# Mutating a minibinder against a Rotaria NHL repeat protein

The target is an NHL repeat-containing protein from Rotaria sp. Silwood2, possibly a single domain of it: MGMNIPGGSTYYSPTALFLDLNDNLYINDYGNNWIKKLSTTNVITIVAAVNSSIGIFVDANQNVYYSSSTSHHVIEQTLSGATRRVAGNSTRGSSLFQLDTPAGIYLDSNSSIYIADMDNHRVIKWLMNATSGVIVGGGNGQGTALNQLDTPTFVLVDQYGTVYVSETRNNRVTKWLPGSSTGIVIAGGSAGAALNQLYTNYGMKFDTTGNLYVADCASYC

The starting design is a 67-residue minibinder: MISLNLDDPAMRNALRRLLIAAGVDDPEGQEAALRRMFDGAKSDEERERAFREFADELRRLVREARQ

Predicted starting complex, target first:
């Protein structure tokens, strides 16, 4: 696999697939300016005309949430097609009301939005209808230290509020307990980063007993 | 029409992430099997049919894993 363009946000391709609870398939292809939905009756609709969308999440009511890496926000689109901005202020930056190249997103059961704020090297939690977020991981500069992240791209949150972060350039997954200022490396690490630096992403899932299953989706996949 | 390029490593990784998150057994093997459904599809009609079959199989895999 190649990263597409040297420099900037070239560490991975931000293509996303999402299957909702009604078996609708959502497709966001890198370089395309659209998210498409394929229904179970094979009807294709354009859900959103977006610029460089990276993360997709669809809730139980079929509200579609997507991040825009170039517009630096997260948008909610309802089933009726109404849109609103739900995170960021569309101006790139590092303040708590801004995002910089947001990537993967996750919504919890309270509709709080967890955002891999990729080029700010942090995960930010944004309560529904809030005007700013709270840092829940990283935010102390780009790096390998346990209070830092490097290129967070995928985020998952368990039922206890623990945040799991895939850090593409650090080639690791870190776990951040609620309120913690440091993460715990639970997969990968700096020793492996040089060999897998180009294209490493981790898939993560909890089984029915709460055990975290982590798989390395190395670029040769 | 949707064009899904599963020769793109980024798209393969996205598919694997979906399969892993759903709890599908052997996500690497299932990704490869899903990718092969596009083999030999040359016309737009053949690619469209392959894509619909791909979506149906993906739904089946996820549904079974959730049980």
């Amino acid at each position: 696999m190649g990263m597409n363009i040297p420099g900037g946000s070239t560490y991975y391709s931000p293509t996303a697939l999402f299957l909702d609870l009604n078996d609708n398939l959502y497709i966001n292809d890198y370089g395309n300016n659209w998210i498409k939905k394929l229904s179970t009756t094979n009807v294709i609709t354009i859900v959103a005309a977006v610029n460089s969308s990276i993360g997709i999440f669809v809730d139980a009511n079929q509200n579609v949430y997507y991040s825009s890496s170039t517009s630096h926000h997260v948008i909610e689109q309802t089933l009726s097609g109404a849109t609103r901005r739900v995170a960021g202020n569309s101006t790139r930056g590092s303040s708590l009301f801004q995002l910089d190249t947001p990537a993967g997103i996750y919504l919890d059961s309270n509709s709080s939005i967890y955002i891999a704020d990729m080029d700010n090297h942090r995960v930010i939690k944004w309560l529904m209808n809030a005007t700013s977020g709270v840092i829940v991981g990283g935010g102390n500069g780009q790096g390998t230290a346990l209070n830092q992240l490097d290129t967070p791209t995928f985020v998952l949150v368990d039922q206890y509020g623990t945040v799991y972060v895939s850090e593409t350039r650090n080639n690791r997954v870190t776990k951040w307990l609620p309120g913690s200022s440091t993460g715990i490396v639970i997969a990968g690490g700096s020793a492996g980063a040089a060999l897998n630096q180009l294209y490493t992403n981790y898939g993560m899932k909890f089984d029915t007993t709460g055990n975290l299953y982590v798989a390395d989706c190395a670029s040769y996949c | 029409m949707i064009s899904l390029n599963l020769d793109d490593p980024a798209m393969r990784n996205a598919l694997r992430r979906l399969l892993i998150a759903a709890g599908v057994d052997d996500p690497e093997g299932q990704e490869a099997a899903l990718r092969r459904m596009f083999d030999g599809a040359k016309s737009d009609e053949e690619r469209e049919r392959a894509f619909r079959e791909f979506a149906d199989e993906l739904r089946r895999l996820v549904r079974e894993a959730r049980q």

The site centres on target strands carrying hydrophobic L17, F18, L19, L25 and I27, with acidic D23 alongside. The binder meets it with helices 1 and 3 and its N-terminal loop. Every structure, and every gain, loss or tie below, is computed rather than measured.

## 1. What does L4I do?

L4I is predicted to improve binding and is carried forward. Binder L4 only grazes target I27, and I4 has no steady contact, so the benefit may be indirect. Elsewhere, binder F51 and R59 gain packing on target L25 and L19, respectively.

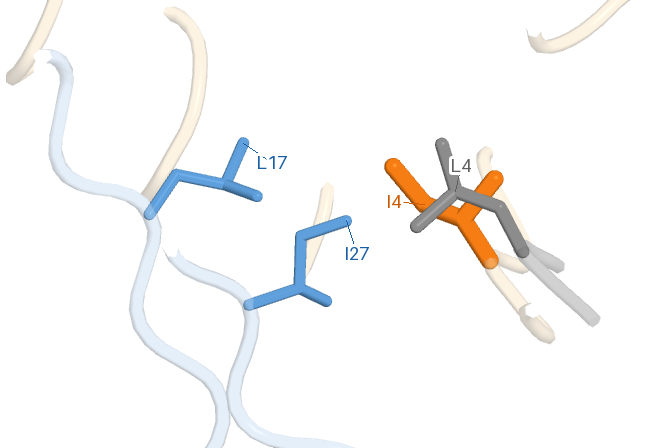
L4I near target L17 and I27, with the old side chain gray, the new one orange and target residues blue. Throughout, dashed lines are the polar contacts of just the one model drawn; the text follows the consensus of the predictions, so the two can differ.

## 2. How does A10I/A14D/R52E fare?

This mutant ranks lower than the best design so far. Binder position 10 trades target S13 for P14, D14 hydrogen-bonds to the backbone of target A16 and L17, and E52 keeps arginine's contact with target N42. Partly burying an aspartate may cost more than its bonds repay, though no mutation is tested alone.

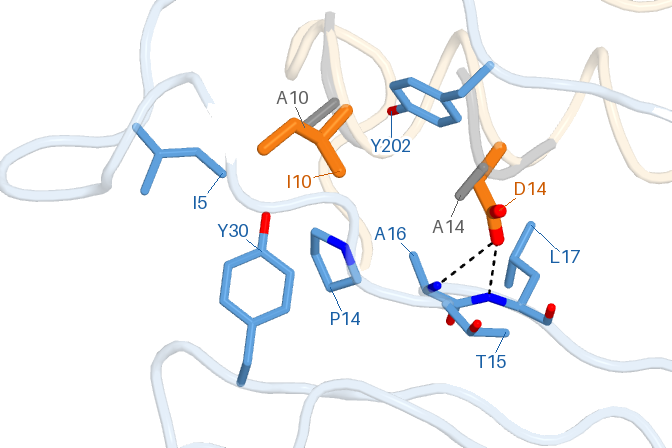
A10I and A14D near target P14, T15, A16 and L17.

## 3. What comes of I2F/G23Q/F51L?

The mutant is a far poorer predicted binder, with no reliable placement on the target. Beforehand, binder I2 lies against target I27, K36 and I44, F51 covers target L25, I27 and L38, and G23 skims target K205. Disturbed hydrophobic packing or the loss of glycine could be responsible.

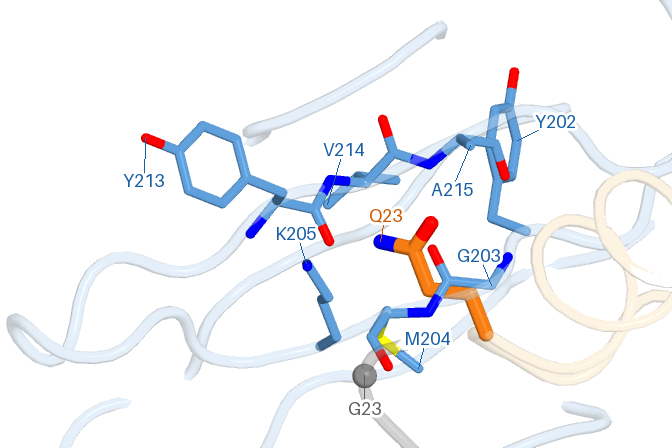
G23Q laid onto the earlier pose, near target G203, M204 and K205.

## 4. What about F54Y?

F54Y is expected to reduce affinity sharply, and the complex becomes uncertain. Binder F54, in helix 3, hardly reaches target L25, so lost contacts explain little. The added hydroxyl may be hard to accommodate in greasy surroundings.

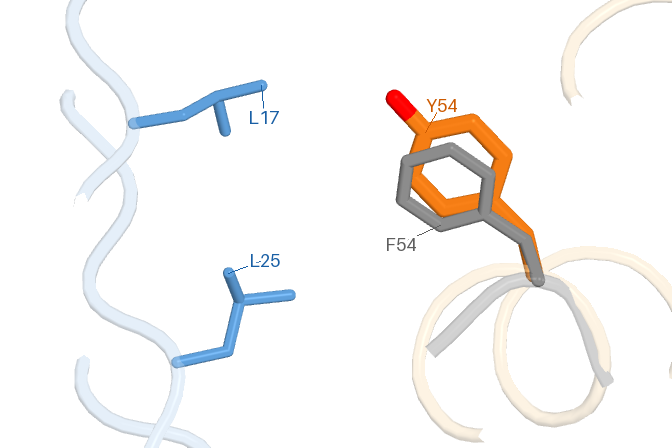
F54Y laid onto the earlier pose, near target L17 and L25.

## 5. How does K42T compare?

K42T ranks about the same and is not kept. Neither lysine nor threonine in this binder loop makes lasting contact with the target, which probably explains the tie.

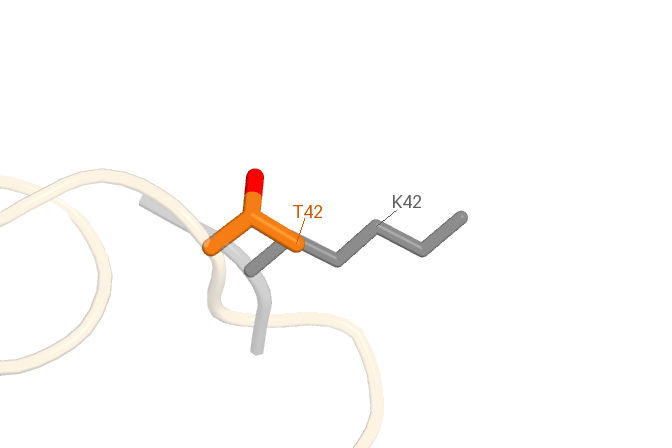
K42T, with no target residue close enough to draw.

## 6. What follows from I2V/L15E/R59K?

Together they are predicted to impair binding severely, leaving no trustworthy pose. Binder I2 loses a carbon, and L15, which rests on target L17, becomes charged. Lysine may also fail to reproduce the hydrogen bonds from binder R59 to the backbone of target D23, L38 and S39. Any of these could contribute.

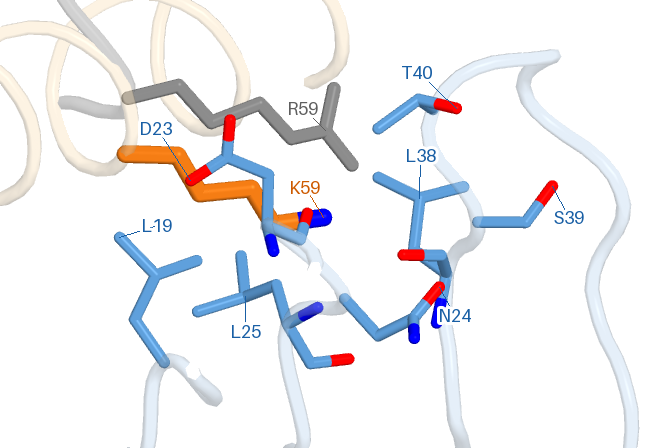
R59K laid onto the earlier pose, near target D23, L38 and S39.

## 7. Where does I20V/A21R/A22N rank?

It ranks higher and becomes the best design so far. Binder V20 keeps isoleucine's packing on target G203, M204 and K205. R21 reaches target F18, where alanine only brushed M204, and N22 comes just within reach of target L19. Arginine's long chain against an aromatic ring is a plausible gain, but the three mutations cannot be separated.

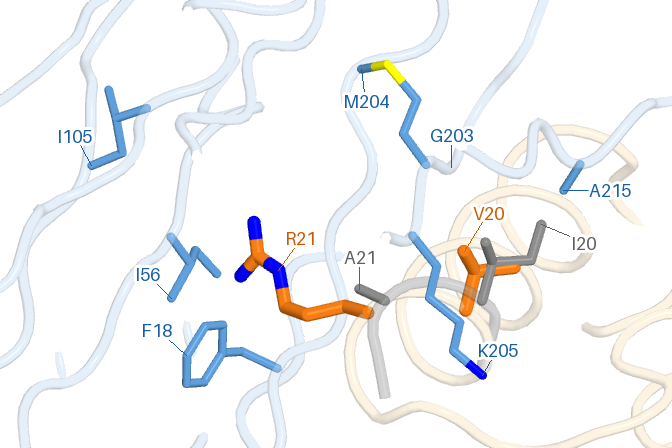
I20V and A21R near target F18, G203, M204 and K205.

## 8. What is the effect of G23Y?

G23Y is expected to hurt greatly, and no dependable complex emerges. Binder G23 sits in the loop after helix 1, with only a glancing contact to target K205. The turn may need glycine's backbone freedom or lack room for a ring.

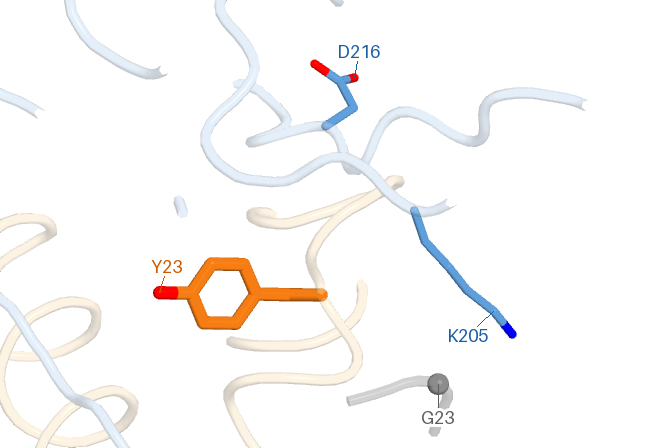
G23Y laid onto the earlier pose, near target K205 and D216.

## 9. How does M11F/R21I/R63K turn out?

This mutant is a poorer predicted binder, and its pose shifts. Binder F11 keeps target L17 and adds P14, but drops methionine's contacts with T15 and D29. I21 leaves target F18 for L156 and F206, while K63 loses arginine's salt bridge to target D23. That lost pairing is a plausible cost, though not an isolated one.

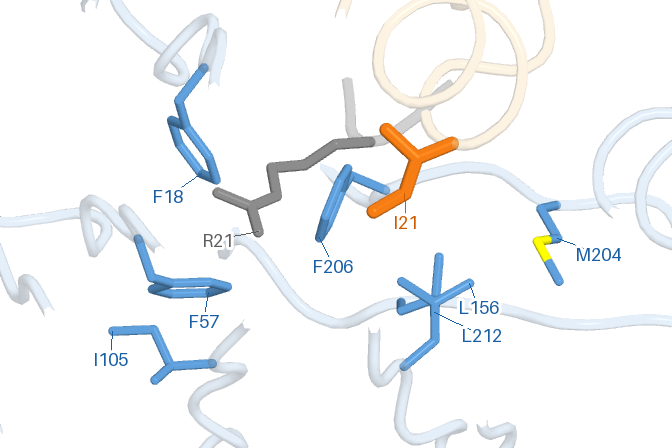
R21I near target F18, L156 and F206.

## 10. What happens with R17E?

R17E is expected to enhance affinity and joins the best design so far. Binder R17 hydrogen-bonds to the backbone of target T15 and Y202 and lies against F154, Y202 and G203. In a shifted pose, E17 keeps F154 and meets target L195, as does binder V20. With no salt bridge appearing, the gain may come from repositioning helix 1.

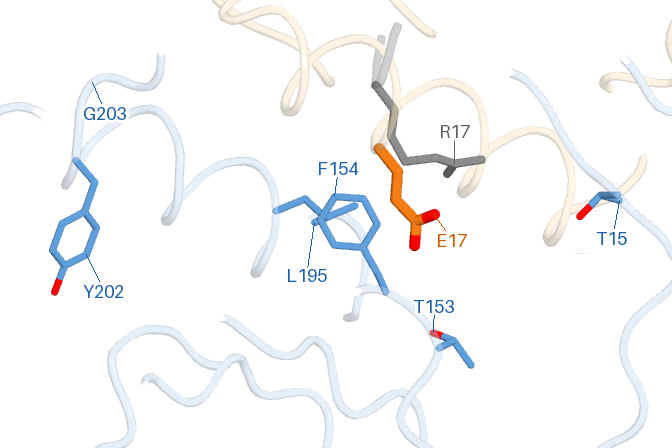
R17E near target T15, F154, L195 and Y202.

## 11. What does I2F/R21A/D25G bring?

The combination ranks lower. Binder F2 keeps isoleucine's partners and adds target W34, but A21 gives up target F18, L156 and F206 for K205, and G25 loses aspartate's contact with target Y199. The pose moves, and the two shortened side chains probably sacrifice more than the new ring supplies.

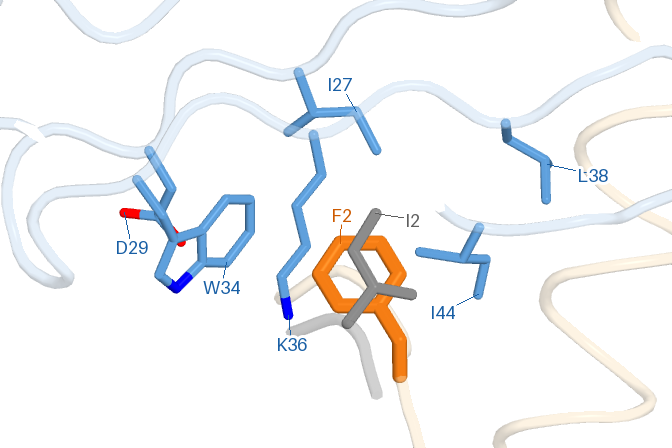
I2F near target I27, W34, K36 and I44.

## 12. How does I4Y/L18E/P27A perform?

It is predicted to impair binding greatly. Binder Y4 only grazes target I27, where I4 had settled, and A27 remains marginal near target N196. E18 keeps leucine's contacts with target L17 and F18 and hydrogen-bonds to the L19 backbone. A carboxylate on this hydrophobic patch is the likeliest liability, although the other mutations may contribute.

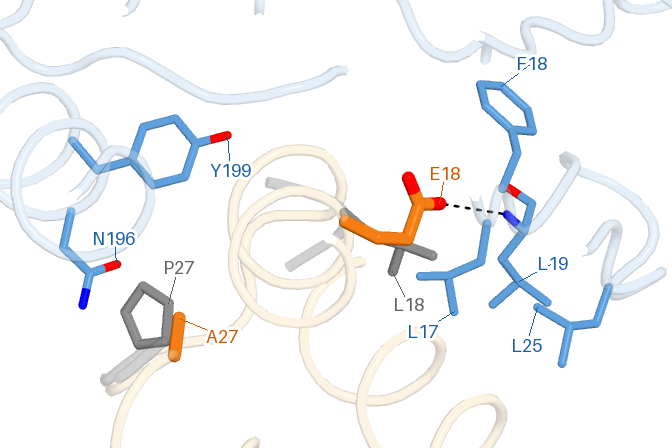
L18E and P27A near target L17, F18, L19, N196 and Y199.

## 13. What is the result of D8Q?

D8Q leaves predicted binding essentially unchanged and is set aside. Binder D8 skims target S13 and T15, while Q8 skims T15 and Y30. With such light contact, the charge seems to matter little.

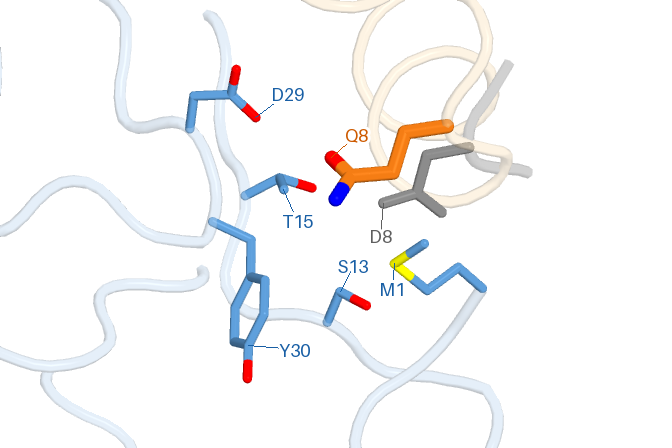
D8Q near target S13, T15 and Y30.

## 14. What does M11A do?

M11A is expected to help and is carried forward. Binder M11 rests on target T15, whereas A11 meets P14 in a shifted pose, and binder A14 gains packing on target T15 and A16. Removing bulk may let helix 1 sit closer, even as binder I2 loses target I27.

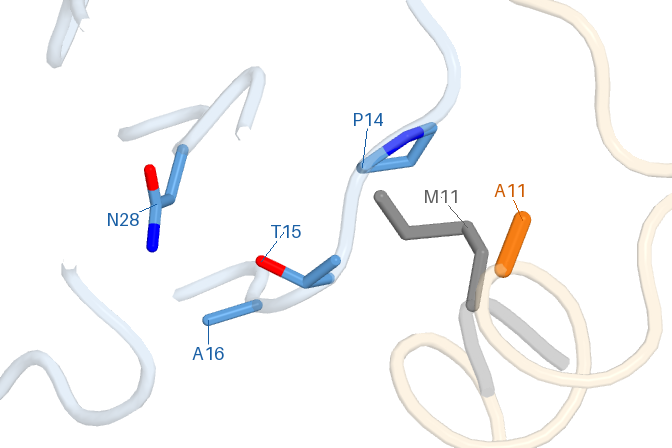
M11A near target P14, T15 and A16.

## 15. How does R47H fare?

R47H ranks level with the best design so far and is not adopted. In binder helix 3, histidine touches target G2 where arginine had no steady partner, but this peripheral contact apparently adds little.

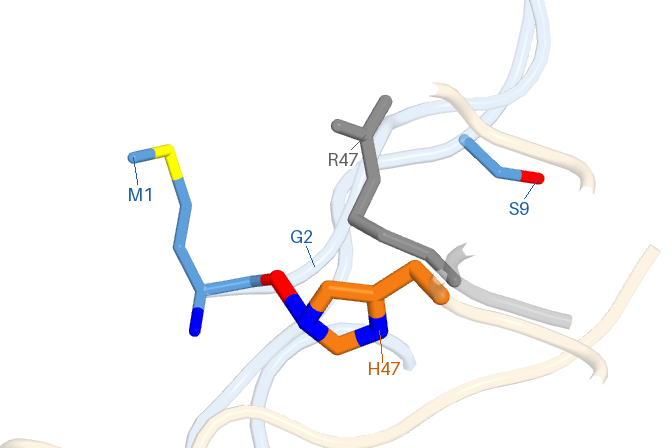
R47H near target M1, G2 and S9.

## 16. What about G23M?

G23M is a much poorer predicted binder, with no convincing pose. By now the backbone of binder G23 hydrogen-bonds to target Y199. Glutamine, tyrosine and methionine here all accompany steep drops, suggesting that the turn needs glycine's small size or flexibility.

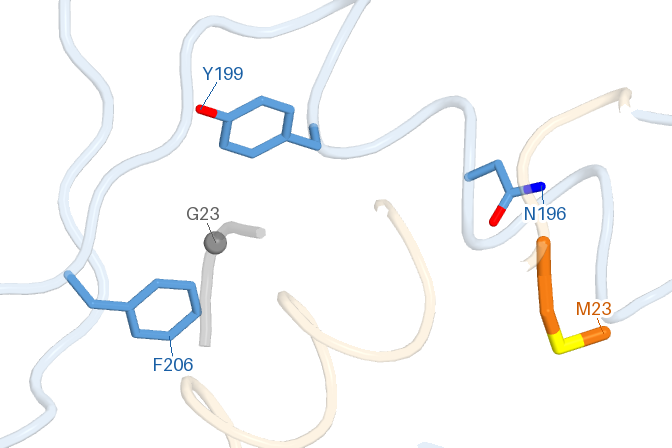
G23M laid onto the earlier pose, near target N196, Y199 and F206.

## 17. Where does R52L rank?

R52L ranks about the same and is not retained. Leucine in binder helix 3 keeps arginine's contact with target N42 and adds L38, so positive charge appears dispensable here.

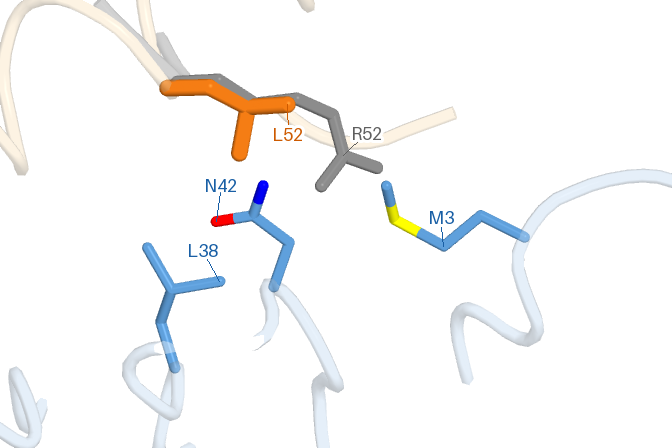
R52L near target L38 and N42.

## 18. What comes of R66K?

R66K is expected to leave affinity much as it was and is not kept. Binder R66 lightly touches target L21, F206, D207 and G210, while K66 settles on F206. Either long, basic side chain seems acceptable at this edge.

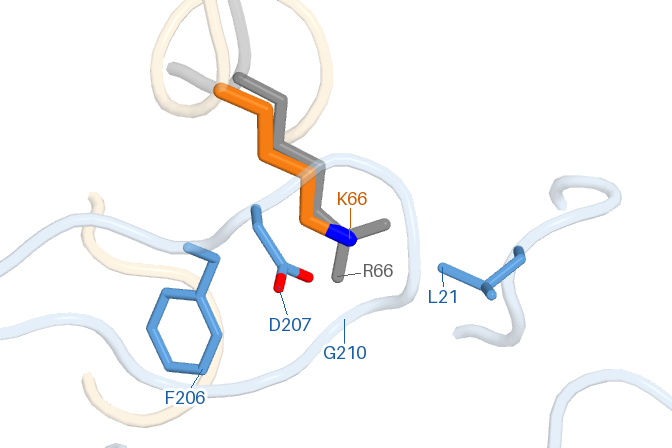
R66K near target L21, F206, D207 and G210.

## What does this target want from a binder?

The best design overall is mutant 14, carrying L4I/M11A/R17E/I20V/A21R/A22N. It ranks far higher than the start, and its interface is confidently predicted.

Its sequence is: MISINLDDPAARNALRELLVRNGVDDPEGQEAALRRMFDGAKSDEERERAFREFADELRRLVREARQ

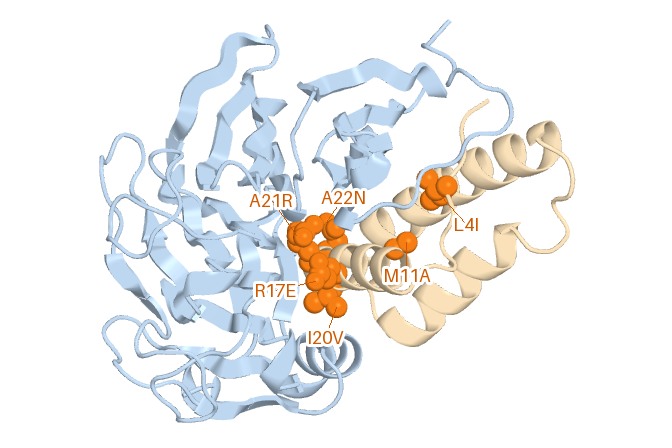
The whole final complex, with the target pale blue, the binder pale orange and side chains that differ from the start as orange spheres.

The predictions favor hydrophobic cover for the target's strands: binder L15 and L18 on target L17, with L18 also on F18, binder F51 on target I27 and L38, and binder V62 on target L19. In the N-terminal loop, binder I2 and I4 rest on target Y12. Helix 1 does well with small A11 and A14 against target P14 to A16, E17 on target F154, V20 on target L195 and a long R21 across target F18 and L156.

The favored polar anchors are binder R59, bonded to the backbone of target D23, L38 and S39, and binder R63, paired with target D23. Their lysine replacements appear only in combined mutants, so the case for arginine is suggestive. Binder positions 8, 42, 47, 52 and 66 tolerate the single mutations tried.

The predictions most clearly disfavor bulky replacements for binder G23 and a hydroxyl on binder F54. Less certainly, they argue against acidic residues at binder positions 14, 15 and 18, where even new hydrogen bonds may not repay the cost of burying a charge.